Minibinder variants against a Spiroplasma ArsR family regulator

Our target is a transcriptional regulator of the ArsR family, from Spiroplasma. The site is a largely hydrophobic surface formed by helices, with neighboring loops and a short stretch of strand.

Here is the target sequence: MEKKYIRFAEIFKTLGDPTRLKIINVICDCGCNKCAQNILDNLNISQPTLSYHMKMLEQVGLITSTKDKNSKIYNLNLETIAELKDFTSEIQMEKGILKCNNCNK

And here is the starting binder, 86 residues long: GDEELRRIMSETLIRGLFKFNFYFSNDELSAEERERRAREALEEARRLIREIGREIGDPELAETKVNIAAAFFLLFRSLRRAEDAN

The binder's helix 3 lies against target residues from F12 to N25 and from I81 to T88, while its helix 1 reaches target T88, S89, I91 and the chain beyond. All the structures and binding outcomes we will discuss are computed, not measured. Each step makes substitutions in the working design, meaning the best binder so far, and is judged against it.

1. We begin with N21E/L79F, which is predicted to destabilize the complex. In helix 1, N21 hydrogen-bonds to target S89, and in helix 3, L79 rests against target I81, A82 and K85. The variant cannot be placed reliably, so we cannot tell whether the new charge or the larger ring is responsible.

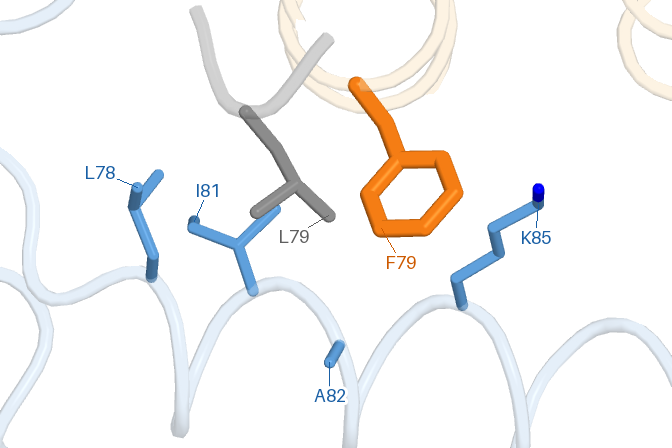
L79F beside target L78, I81, A82 and K85, with the old side chain gray, the new one orange and the target's residues blue. Dashes in these pictures mark polar contacts in a single prediction; the description keeps to bonds found in a majority of the models.

2. Next comes L74M, a predicted loss. This helix 3 leucine touches target I24 and N25. Methionine is also hydrophobic, so leucine's branched shape may matter, though the variant gives us no dependable structure to check.

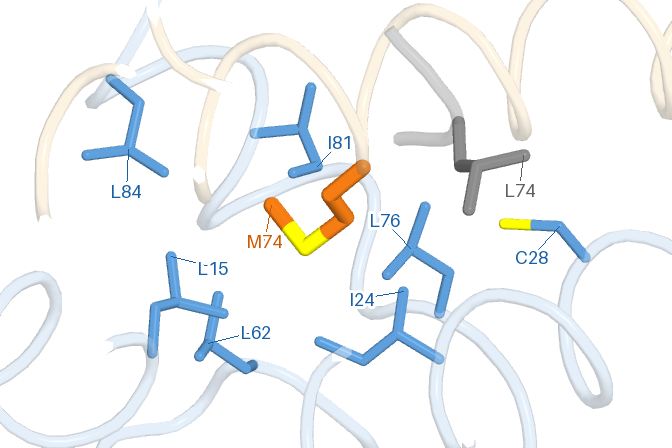
L74M with target residues including I24, C28, L76 and I81.

3. With E11F/F72E, the prediction is a loss. E11 in helix 1 lies against target L98, and F72 in helix 3 sits among target F12, L15, L84 and T88. Burying a carboxylate there is plausibly costly, but the new arrangement is uncertain, and either substitution could contribute.

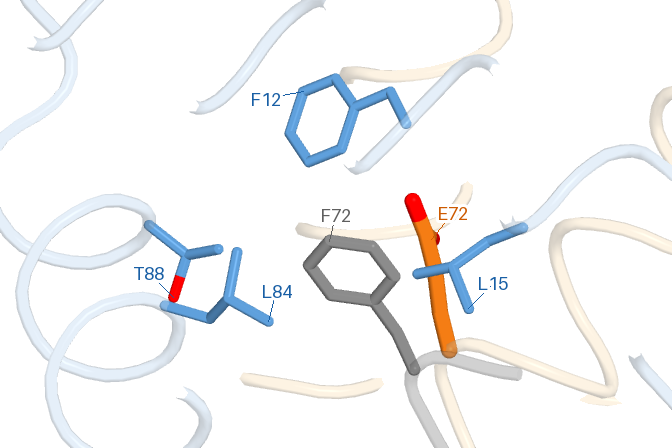
F72E laid onto the earlier design's pose, near target F12, L15, L84 and T88.

4. S25Q/L79K is predicted to destabilize the complex. S25 in helix 1 only grazes target K85, whereas L79 covers a mostly nonpolar patch. A lysine there would bring positive charge close to target K85, a possible explanation that we cannot confirm without a trustworthy pose.

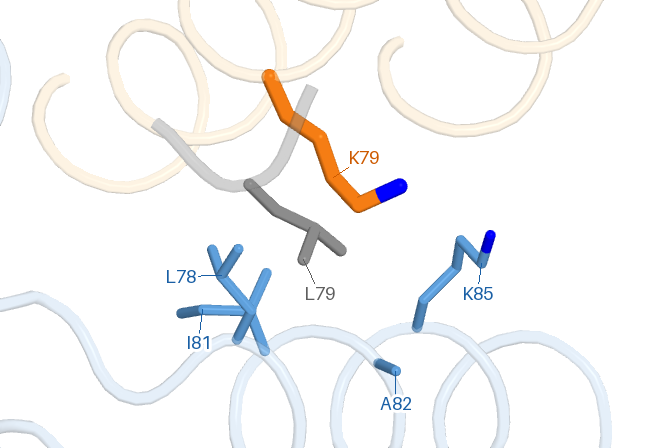
L79K alongside target L78, I81, A82 and K85.

5. I68L/R77T, both in helix 3, brings a predicted loss. I68 fits against target F12 and G16, while R77 just brushes target N25. Isoleucine's shape may suit that spot, but the substitutions come together and their new contacts are unresolved. We keep the starting design.

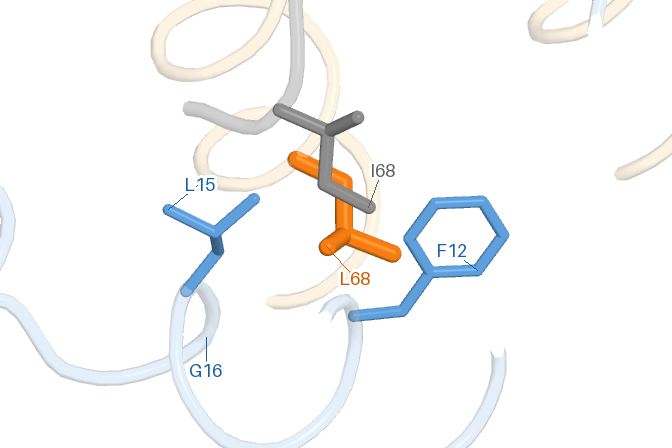
I68L next to target F12, L15 and G16.

6. S10V/F18Q, both in helix 1, gives a large predicted gain. Neither serine nor valine at position 10 keeps steady contact with the target. F18 leans on target T88 and I91, and Q18 instead hydrogen-bonds to their backbone. Binder L17 also gains contact with target F12, and binder N21 with target K85, while binder L75 leaves target I24. Satisfying the backbone where a target helix gives way to a loop is an appealing explanation, although V10 may contribute. We carry both substitutions forward.

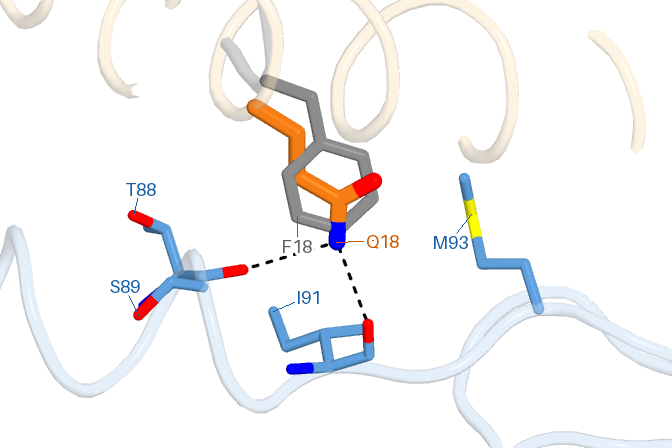
F18Q with target T88, S89, I91 and M93.

7. N21A is predicted to stabilize the complex. By now N21 hydrogen-bonds to target T88 and the backbone of target K85, whereas alanine only skims target K85 and S89. Meanwhile, binder Q18 settles onto target T88, and binder L75 trades target L15 for I24. Perhaps the smaller side chain lets its neighbors seat better. A21 joins the working design.

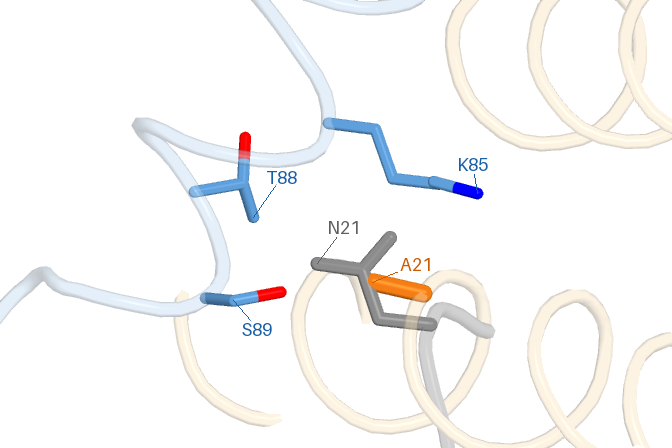
N21A facing target K85, T88 and S89.

8. For L74Y/E83Y, in helix 3, we get a large predicted loss. L74 nestles against target I24, N25 and C28, while E83 hardly reaches target K85. No reliable pose emerges. Tyrosine may be too bulky at 74, consistent with the shape preference suggested by step 2, but its effect is not isolated.

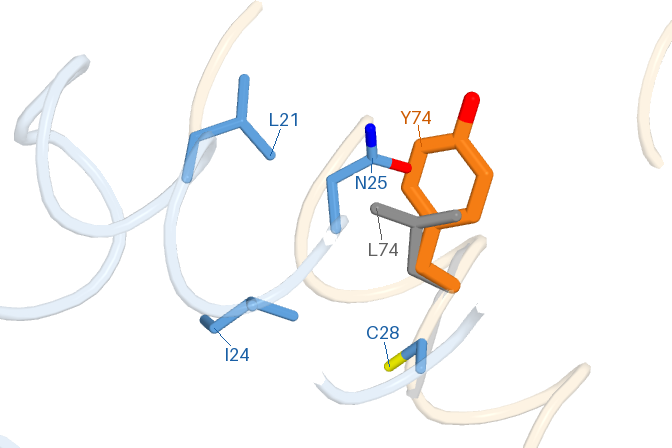
L74Y laid onto the earlier design's pose, near target L21, I24, N25 and C28.

9. S78M is predicted to destabilize the complex greatly. This helix 3 serine makes only glancing contact with target C28 and L76. The variant's placement is uncertain, but the gap may be too narrow for methionine.

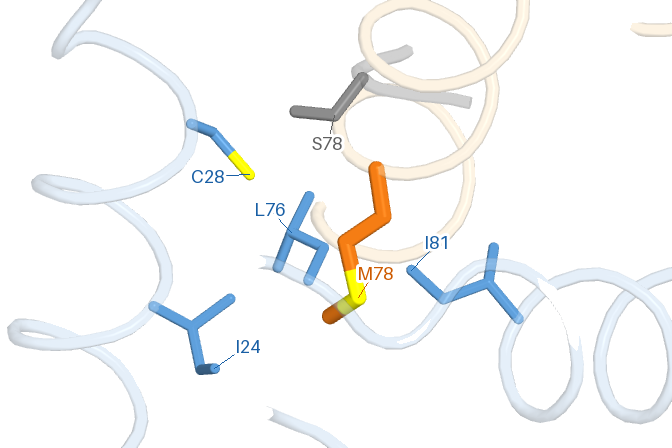
S78M among target I24, C28, L76 and I81.

10. At the same position, S78A leaves predicted stability about unchanged. Alanine rests on target C28, which serine only grazes. Together with step 9, this suggests that small size matters more than the hydroxyl. The working design keeps S78.

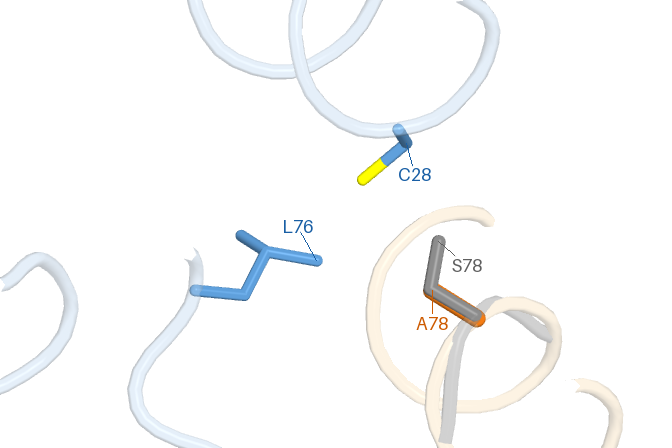
S78A beside target C28 and L76.

11. N67M produces a large predicted loss. From helix 3, N67 hydrogen-bonds to the backbone of target G16 and touches target G16, P18 and L21. Methionine's side chain cannot donate that bond, which may be why the variant finds no well-defined position.

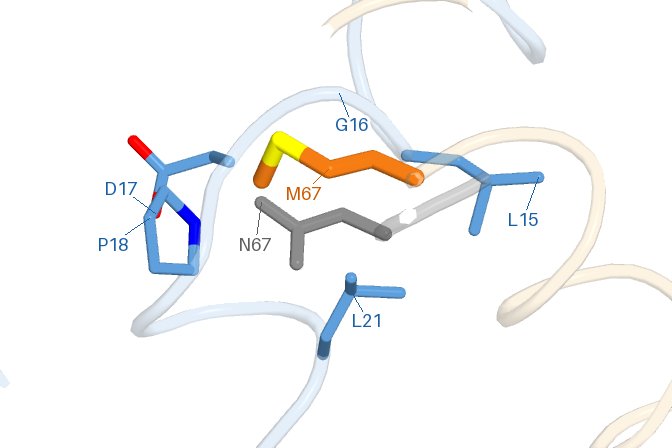
N67M near target G16, P18 and L21.

12. E11F, now alone, is predicted to destabilize the complex markedly. In the working design, E11 meets target M93 and G96, and phenylalanine retains only the M93 contact. A rigid ring may fit this stretch less well than a flexible, charged side chain, though the contacts hardly explain so large an effect.

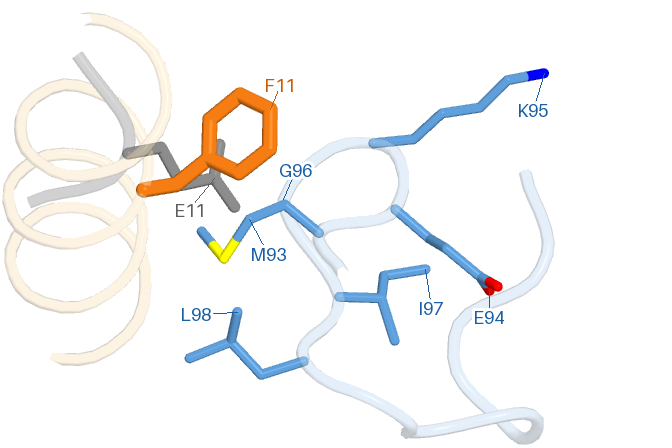
E11F along the target stretch from M93 to L98.

13. R15M/N67Q comes out as a large predicted loss. R15 in helix 1 lies against target M93, which methionine scarcely reaches. Q67 still touches target P18 and L21 but loses target G16, hydrogen bond included. Elsewhere, binder F72 and L75 gain contacts, while Q18 loses its packing against target T88 and S25 its bond to target K85. As in step 11, the G16 bond may be important, but R15M could share the blame.

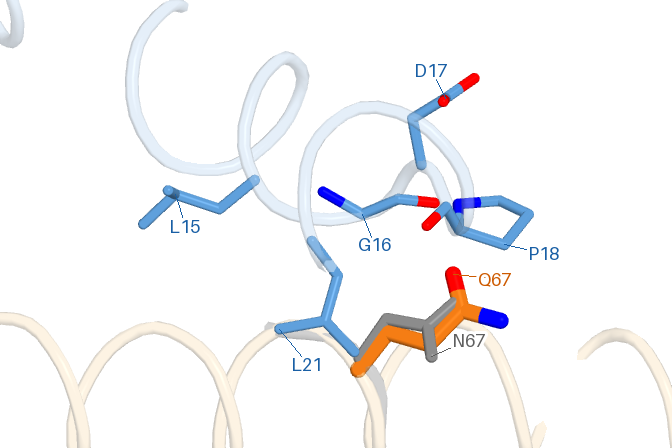
N67Q near target G16, P18 and L21.

14. L79K by itself is predicted to destabilize the complex severely. L79 is surrounded by target L78, I81, A82 and K85, and the lysine variant has no dependable pose. With the substitution isolated, we have better grounds to infer that this patch disfavors a positive charge.

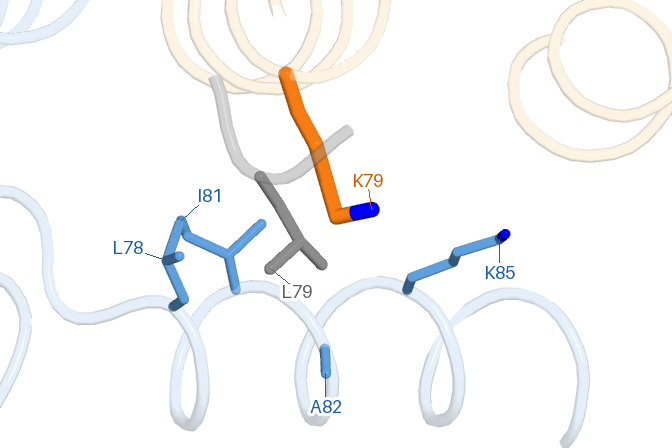
L79K among target L78, I81, A82 and K85.

15. Q18S/A82W yields a predicted loss. Serine only brushes target T88 and Q92, without glutamine's backbone bonds, and binder E11, I14 and R15 all lose target M93. In helix 3, W82 packs against target L78, which alanine hardly touches, and in helix 1, L17 gains target T88. The added packing apparently cannot offset a looser hold on the target loop.

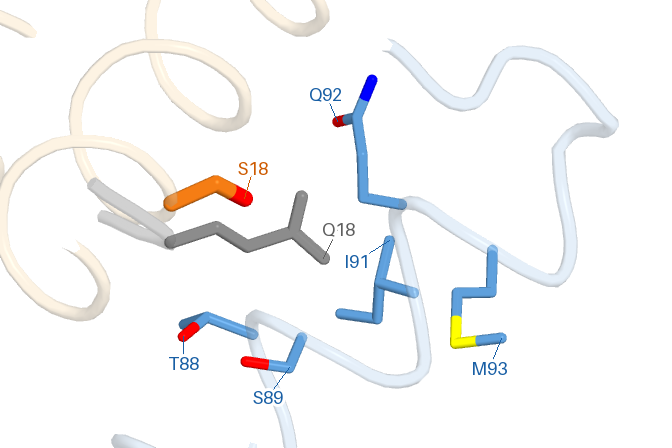
Q18S with target T88, I91, Q92 and M93.

16. A70E/F72T, both in helix 3, is predicted to stabilize the complex. E70 touches target L21, as alanine does. F72 packs against target F12, L15 and L84, whereas threonine only skims F12 and L15, and binder L75 regains target L15. These contacts do not readily explain the gain, and neither substitution can take sole credit. We carry both forward.

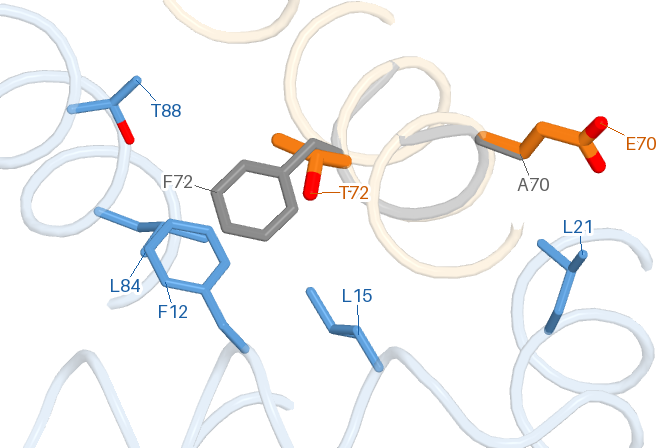
F72T and A70E with target F12, L15, L21, L84 and T88.

The best design in this series is therefore S10V/F18Q/N21A/A70E/F72T, a large predicted gain over the start, with a confidently modelled interface.

Here is its sequence: GDEELRRIMVETLIRGLQKFAFYFSNDELSAEERERRAREALEEARRLIREIGREIGDPELAETKVNIAEATFLLFRSLRRAEDAN

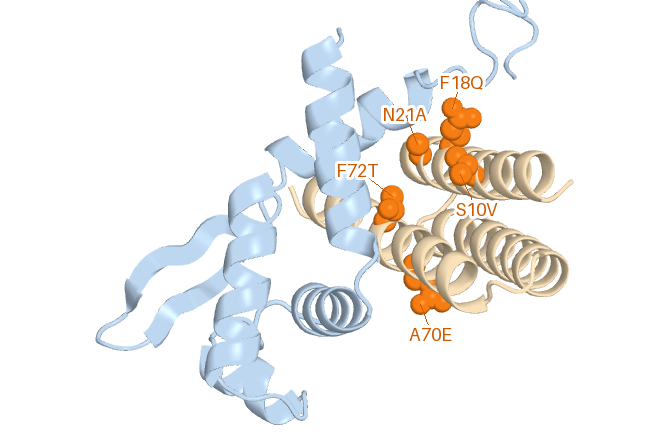
The whole final complex, with the target pale blue, the binder pale orange and the side chains that differ from the start as orange spheres.

So what does this target want from a binder? The predictions favor a hydrophobic face on helix 3, built from I68, A71, L74, L75, F76 and L79, with leucine preferred over the alternatives tried at 74 and 79. They also favor amides that reach the target's backbone: asparagine at 67 for target G16, and glutamine at 18 for target T88 and I91. Along helix 1, E11, I14 and R15 gather around target M93, L17 meets target F12, and S25 bonds to target K85.

Small side chains are favored at binder positions 21 (alanine) and 78 (serine or alanine). Position 72 does not need an aromatic ring, at least when threonine there comes with E70. The predictions argue most directly against phenylalanine at 11, methionine at 67, 74 or 78, and lysine at 79. From paired substitutions, and so less certainly, they also discourage serine at 18, glutamine at 67, glutamate at 72, and aromatic rings at 74 or 79.